The target is a DUF3658 domain-containing protein from Pantoea, possibly just one domain of it.

Target sequence: MMNFKTSIDIDEATCQEMILKECTHEWTSVTYIVADVMTETLEKYGKMEGDLAIEERLKYLASIGLIEIDDPSQRYGRYNVRLSKAYRTK

Starting minibinder: SLADAIAYKKSVEAKLERAPRIEKRKLKEASSEEEKEEIREEIRGIIVLLIESLIDYLEDKVGMSYEEFIEIINQ

Predicted starting complex, target first:
């Protein structure tokens, strides 16, 4: 079930870890990253986390410098993201 | 119109409920991690397609951003 809400049902740190795991250093559409996290939450918890709740966590990660957004003026679904060069996934 | 947007969103939700459940069953039956990853890619593709189609519909036919729409229906 897809949640179109701005709050998160799963732990925020867990959501952030999932986002960082799915991101690479290559520019990727935000909708692909969000969909990857939704797929993981479906597999682990039996339901999909809300796409805007995941985006809110992604924007938080960008605000603290772990993720880069290519055009922060763009609406949801219209921008690309990648891991900051300072962040290493190992 | 807003009523048309709500109807379209409900159609998207119905598809999102059915398709991921079918793909989840395939994940449990998969025999290898490579097969599981292919199924996860299918699930992601379905989700991306449905999200992007809703965004496009709202912008093109309703003249409304996705964020505006979600704010309105979640009041």
């Amino acid at each position: 079930m897809m949640n179109f809400k701005t709050s998160i049902d799963i732990d925020e740190a867990t959501c952030q870890e999932m986002i960082l795991k799915e991101c690479t250093h290559e520019w990727t559409s935000v909708t692909y990253i969000v969909a990857d996290v939704m797929t993981e939450t479906l597999e682990k918890y039996g339901k999909m986390e809300g796409d805007l709740a995941i985006e809110e966590r992604l924007k938080y990660l960008a605000s603290i410098g772990l993720i880069e957004i290519d055009d922060p003026s763009q609406r949801y679904g219209r921008y690309n993201v990648r891991l900051s060069k300072a962040y290493r996934t190992k | 119109s807003l009523a048309d947007a709500i109807a379209y969103k409900k159609s998207v939700e119905a598809k999102l409920e059915r398709a991921p459940r079918i793909e989840k069953r395939k994940l449990k039956e998969a025999s290898s991690e490579e097969e599981k990853e292919e199924i996860r890619e299918e699930i992601r593709g379905i989700i991306v397609l449905l999200i992007e189609s809703l965004i496009d519909y709202l912008e093109d036919k309703v003249g409304m951003s996705y964020e505006e729409f979600i704010e309105i229906i979640n009041q």

Every structure here is computed rather than measured, and each change in binding reflects how a structure prediction model rates that variant's interface.

Round 1 puts threonine in place of Ile51 and tyrosine in place of Glu52, both in the binder's second helix. Predicted binding is far weaker. In the starting design, Ile51 rests against the target's Met38 and Glu52 hydrogen-bonds to its Thr31, but the variant cannot be placed reliably. Lost hydrophobic contact or the added bulk could be responsible. The starting design remains the current lead.

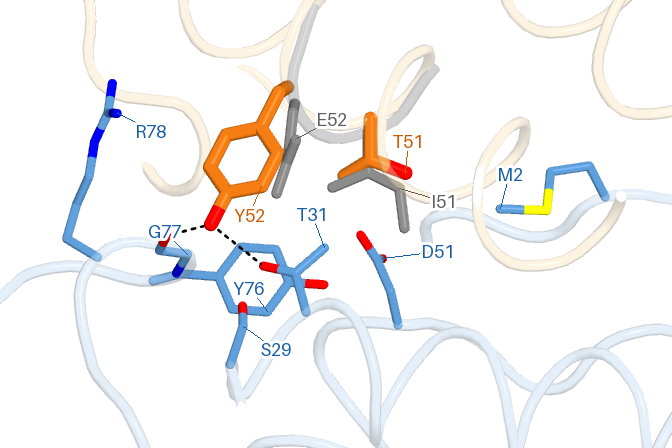
Thr51 and Tyr52 near the target's Thr31, Asp51 and Tyr76, with old side chains gray, new ones orange and target residues blue. Throughout, dashed lines are the polar contacts of just the one model drawn; the text follows the consensus of the predictions, so the two can differ.

Round 2 tries phenylalanine in place of Lys9, in the first helix, and predicted binding is about the same. Both side chains lie against the target's Phe4, so an aromatic partner alone seems to add little. Lys9 stays.

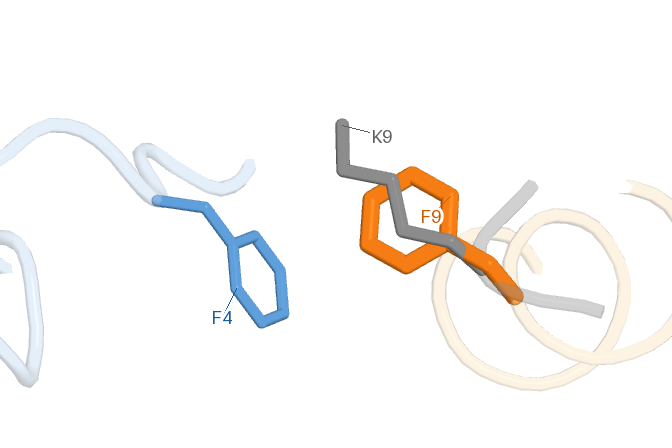
Phenylalanine in place of Lys9, with the target's Phe4.

Round 3 combines histidine in place of Glu52 with methionine in place of Glu67, in the third helix. The variant scores level with the current lead and is set aside. His52 preserves the hydrogen bond to the target's Thr31. Met67 removes a negative charge near the target's Glu55 and touches its Leu52, but gives up a hydrogen bond to the backbone of its Tyr76. These effects may cancel.

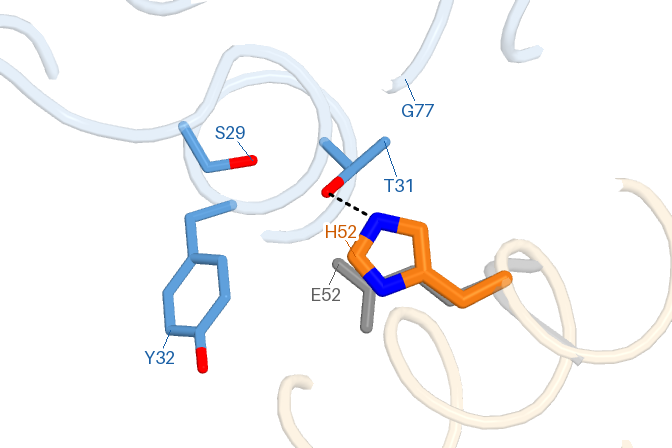
Histidine in place of Glu52, with the target's Ser29, Thr31, Tyr32 and Gly77.

In round 4, the second helix takes glutamate in place of Arg40 and valine in place of Ile47. The pair is predicted to weaken binding and is dropped. Arg40 forms a salt bridge with the target's Glu43, whereas Glu40 confronts it with a like charge. The shorter Val47 still reaches the target's Ala35 and Met38 but loses Met48. Either substitution could explain the decline.

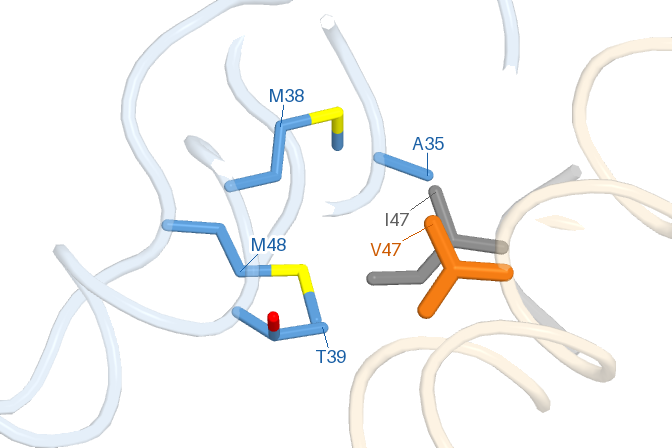
Valine in place of Ile47, with the target's Ala35, Met38, Thr39 and Met48.

Round 5 places glutamine in place of Arg44, one turn along from Arg40. It scores far below the current lead, and the model finds no dependable arrangement for the complex. Arg44 lies against the target's Asp36 and forms a salt bridge with it. Glutamine is both shorter and neutral, so the loss could reflect reach as well as charge. Arginine stays.

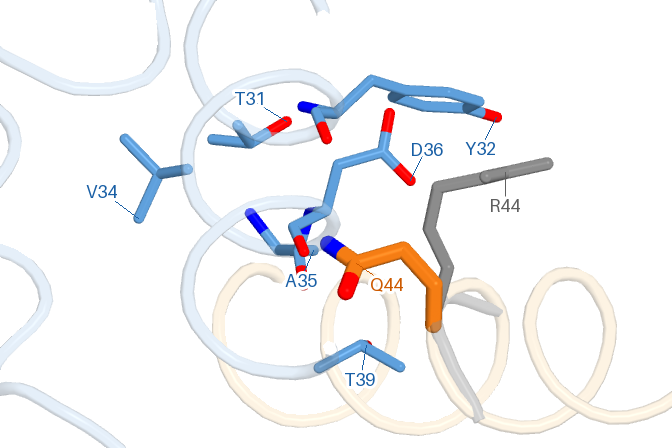
Glutamine in place of Arg44, laid onto the earlier design's pose, near the target's Tyr32, Ala35, Asp36 and Thr39.

Round 6 tests histidine in place of Tyr66, in the third helix. The predicted effect is neutral. Tyr66 sits among the target's Phe4, Leu52 and Tyr76 and hydrogen-bonds to its Asp51. Histidine keeps Leu52 and Tyr76 and picks up Met1, suggesting that a smaller polar ring can serve without that bond. The current lead keeps its tyrosine.

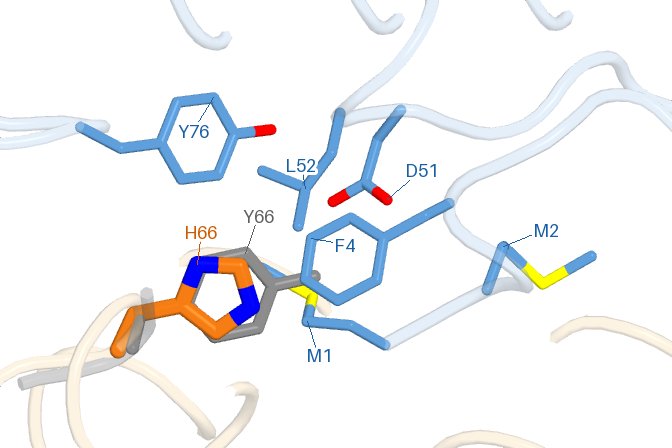
Histidine in place of Tyr66, with the target's Met1, Phe4, Asp51, Leu52 and Tyr76.

Round 7 brings leucine in place of Ile43, in the second helix, leaving predicted binding essentially unchanged. Isoleucine leans on the target's Thr39, while leucine only grazes Thr39 and Leu42. That contact appears to contribute little, and the substitution is not kept.

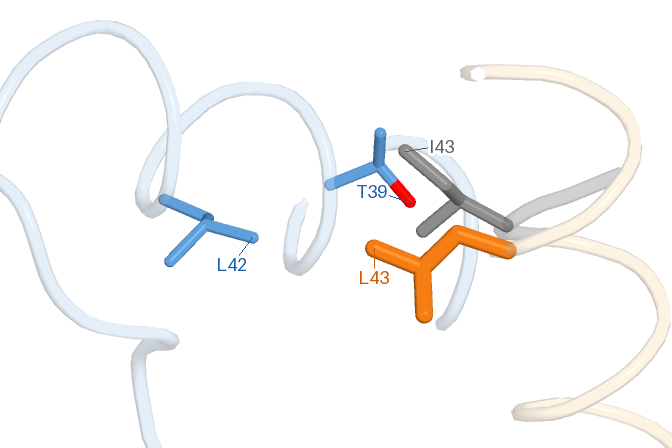
Leucine in place of Ile43, with the target's Thr39 and Leu42.

Round 8 pairs leucine in place of Ile55, in the second helix, with phenylalanine in place of Asn74, near the end of the third. The variant performs much like the current lead in silico, so neither is adopted. Leu55 meets the target's Tyr76 just as isoleucine does, and Phe74 turns a glancing contact with its Phe4 into a steady one. Elsewhere, the binder's Glu52 loses its hydrogen bond to the target's Thr31, perhaps offsetting any gain.

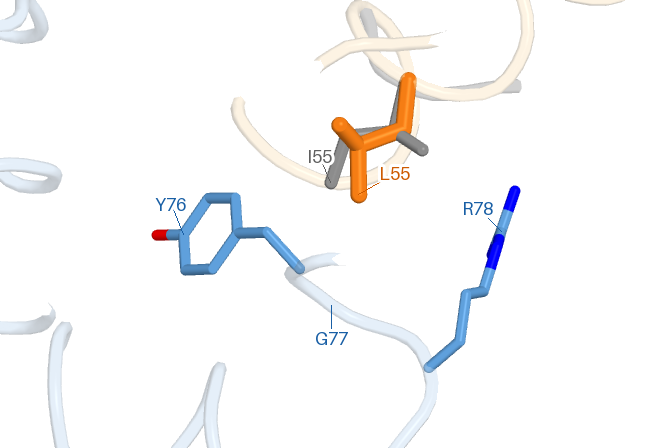
Leucine in place of Ile55, with the target's Tyr76, Gly77 and Arg78.

Round 9 introduces lysine in place of Pro20, in the first helix, and phenylalanine in place of Tyr66. Predicted binding is weaker, and both are discarded. The binder adopts a different pose in which neither new residue holds a lasting contact, whereas Pro20 had touched the target's Met48. Phenylalanine lacks the hydroxyl that bonds to the target's Asp51, but histidine managed without that bond, so the long, charged lysine is also a suspect.

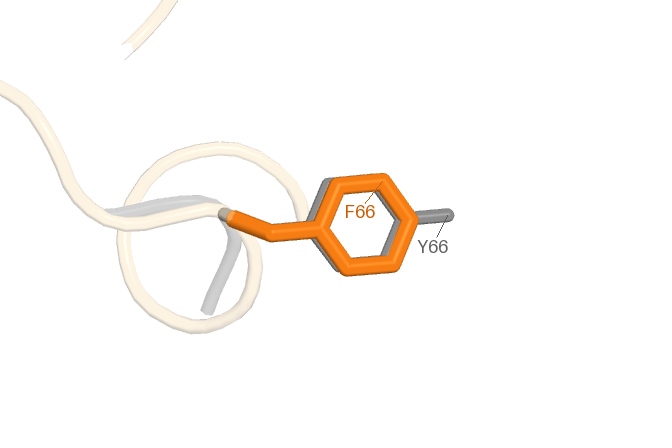
Phenylalanine in place of Tyr66, with the old binder laid onto the new pose and no target residue close enough to draw.

Round 10 uses tyrosine in place of Lys9 and lysine in place of Glu67. The variant scores above the current lead and replaces it. Tyr9 keeps the contact with the target's Phe4. Lys67 touches the target's Leu52 and turns the repulsion with its Glu55 into a salt bridge, despite approaching its Lys59. Charge reversal is an appealing explanation, since phenylalanine at binder position 9 changed little, but neither substitution is tested alone.

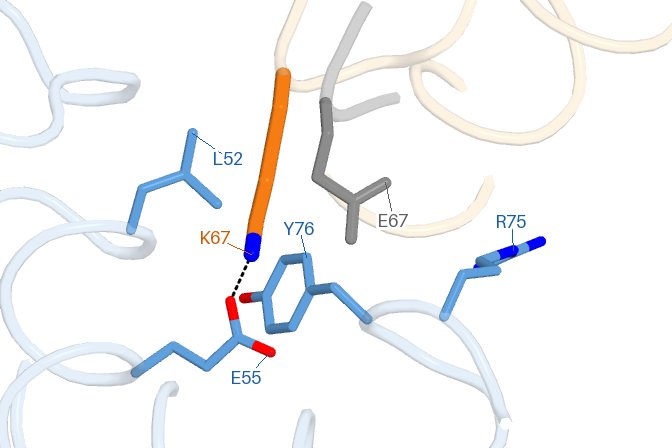
Lysine in place of Glu67, with the target's Leu52, Glu55, Arg75 and Tyr76.

Round 11 has asparagine in place of Glu13, in the first helix, and predicted binding holds steady. Glu13 only brushes the target's N-terminal residues, while asparagine hydrogen-bonds to its Asn3. A bond to a potentially mobile chain end may be worth little, and the binder's Ile51 also loses touch with the target's Met38. Glu13 stays.

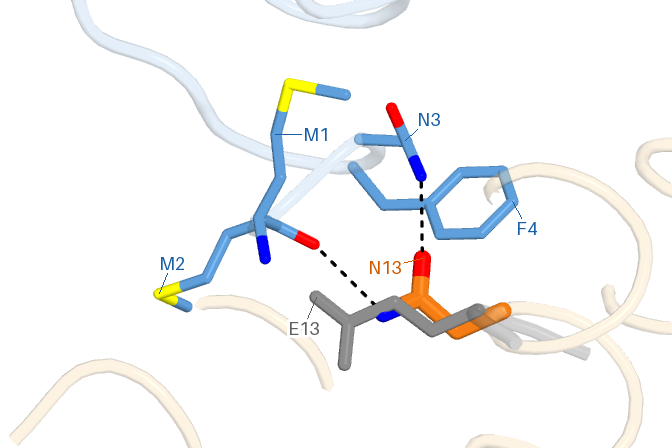
Asparagine in place of Glu13, with the target's Met1, Met2, Asn3 and Phe4.

In round 12, lysine in place of Glu59, late in the second helix, underperforms in silico. Glu59 forms salt bridges with Arg75 and Arg78 on a target loop. Lysine forfeits them and sets a positive charge beside Arg75, which likely explains the drop. Glutamate is retained.

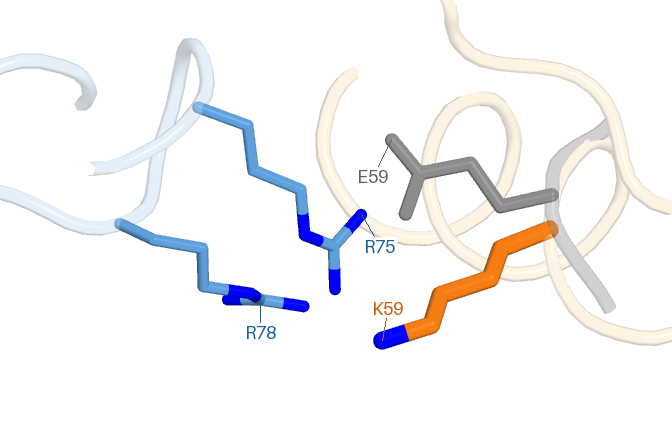
Lysine in place of Glu59, with the target's Arg75 and Arg78.

Round 13 puts alanine in place of Pro20. This is predicted to strengthen binding, and the variant becomes the current lead. Proline touches the target's Met48, while alanine settles against its Leu42, and the binder's Lys24 gains a hydrogen bond to the backbone of the target's Gly46. Proline disrupts helical hydrogen bonding, so a small, helix-friendly residue may let the first helix sit better.

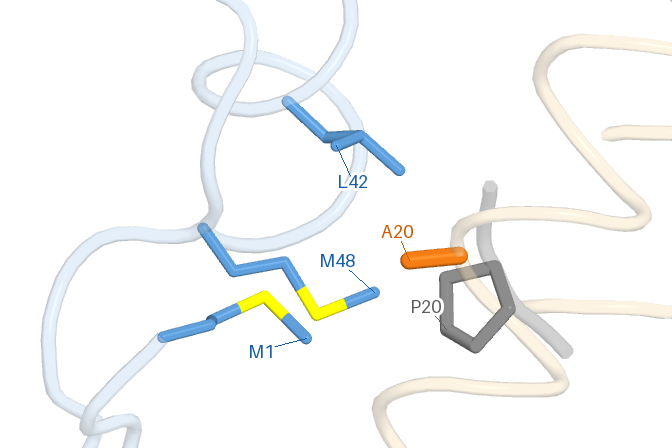
Alanine in place of Pro20, with the target's Met1, Leu42 and Met48.

Round 14 revisits leucine in place of Ile55, now alone, with no appreciable predicted effect. Either side chain lies against the target's Tyr76, which seems to accept both hydrophobic shapes. Ile55 stays.

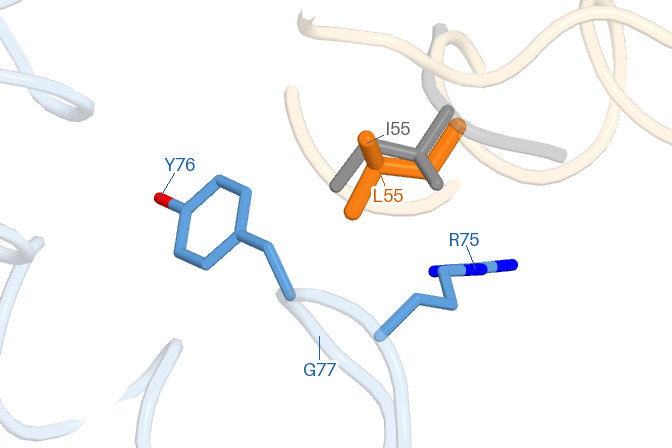
Leucine in place of Ile55, with the target's Arg75, Tyr76 and Gly77.

Round 15 tries tyrosine in place of Arg44. It scores on par with the current lead and is not carried forward. Tyrosine gives up the salt bridge to the target's Asp36 and a hydrogen bond to its Tyr32, yet still covers Tyr32, Ala35 and Asp36. Set beside the glutamine result on an earlier design, this suggests that a large side chain spanning this surface matters more than charge.

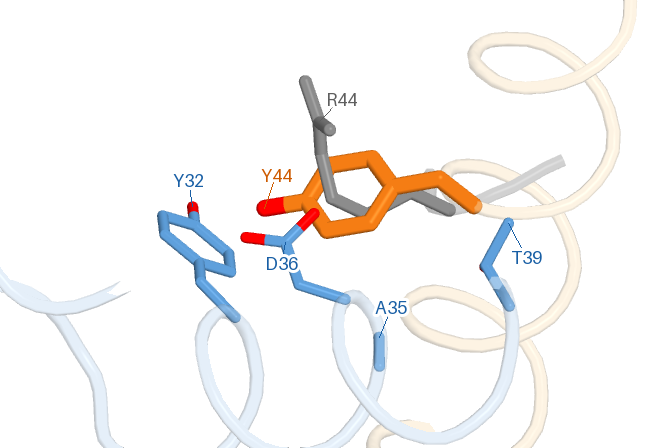
Tyrosine in place of Arg44, with the target's Tyr32, Ala35, Asp36 and Thr39.

Round 16 places threonine in place of Ser65, in the loop before the third helix. Predicted binding is about the same. Serine has no persistent partner, while threonine reaches the target's Arg75, apparently too peripheral a contact to matter. Serine remains.

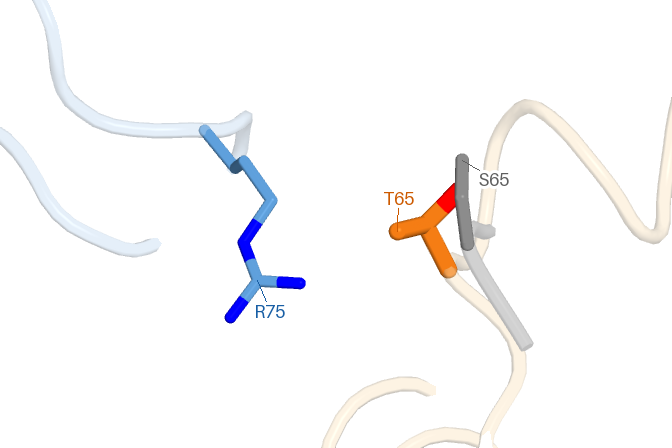
Threonine in place of Ser65, with the target's Arg75.

Round 17 combines tyrosine in place of Arg44 with asparagine in place of Glu59. The predicted effect is strongly negative, and the pair is dropped. Tyr44 covers the same surface as before, but neutral Asn59 hardly reaches the target's Arg75 and Arg78. Since tyrosine alone was tolerated, the loss of Glu59's salt bridges is the likely cause, perhaps compounded by losing Arg44's as well.

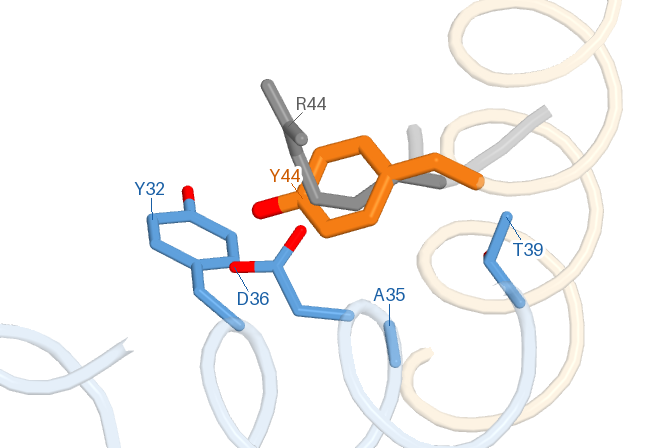
Tyrosine in place of Arg44, with the target's Tyr32, Ala35, Asp36 and Thr39.

Round 18 brings threonine in place of Glu23, in the first helix, and phenylalanine in place of Ile43. The variant outperforms the current lead in silico and takes over. Thr23 keeps a contact with the target's Leu42 while removing a negative charge near its Glu43. Where isoleucine now only skims the target's Thr39, phenylalanine spans Thr39, Leu42 and Met48. Less repulsion and fuller hydrophobic contact could both contribute.

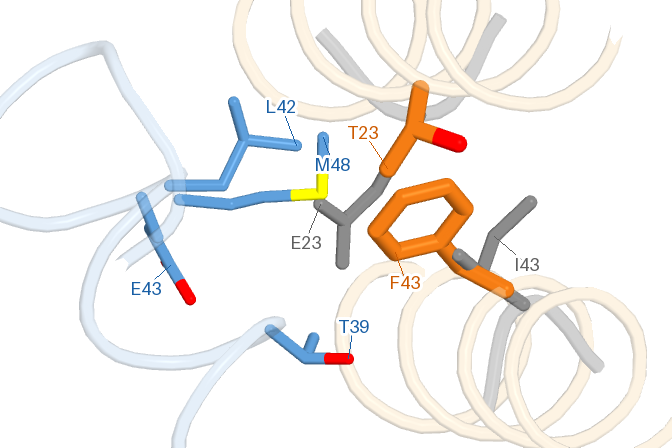
Phenylalanine in place of Ile43 and threonine in place of Glu23, with the target's Thr39, Leu42, Glu43 and Met48.

Round 19 tests isoleucine in place of Phe43 and leucine in place of Glu52. Predicted binding is little changed, so the current lead stands. Ile43 touches the target's Thr39 and Met48 but not Leu42, and Leu52 meets its Thr31 as glutamate does. This hints that Thr23 mattered in the previous round, though leucine could be masking a cost of losing the ring.

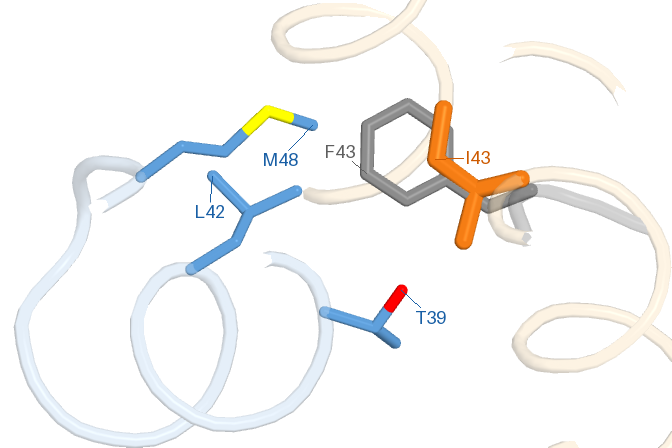
Isoleucine in place of Phe43, with the target's Thr39, Leu42 and Met48.

The best design is the one from round 18, carrying Tyr9, Ala20, Thr23, Phe43 and Lys67. It scores far above the starting design, with a confidently predicted interface.

Final sequence: SLADAIAYYKSVEAKLERAARITKRKLKEASSEEEKEEIREEFRGIIVLLIESLIDYLEDKVGMSYKEFIEIINQ

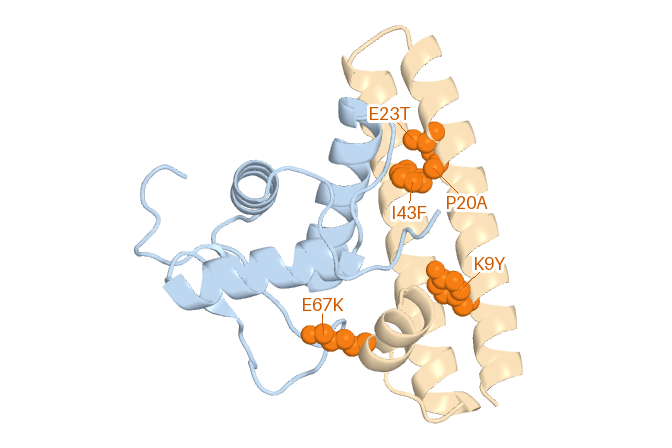
The final complex, with the target pale blue, the binder pale orange and side chains that differ from the start as orange spheres.

For this target, the predictions favor a hydrophobic center flanked by matched charges. The binder's second helix carries much of the interface. It does best with glutamate at position 59 facing the target's Arg75 and Arg78, and a large residue, arginine or tyrosine, at position 44 over the target's Ala35 and Asp36. Arg40, Ile47 and Ile51 are worth preserving, although each was changed only as part of a pair. Positions 43 and 55 accept more than one hydrophobic side chain.

In the first helix, the predictions favor alanine over proline at position 20, beside the target's Leu42 and Met48, and possibly a neutral residue at 23. In the third, tyrosine or histidine suits position 66 and lysine may help at 67, although its salt bridge is absent from the final model. Extra contacts around the target's N-terminus bring little predicted benefit on their own. The things to avoid are glutamine at binder position 44, loss of the acid at 59 and, more tentatively, acidic side chains facing the target's Glu43 or Glu55.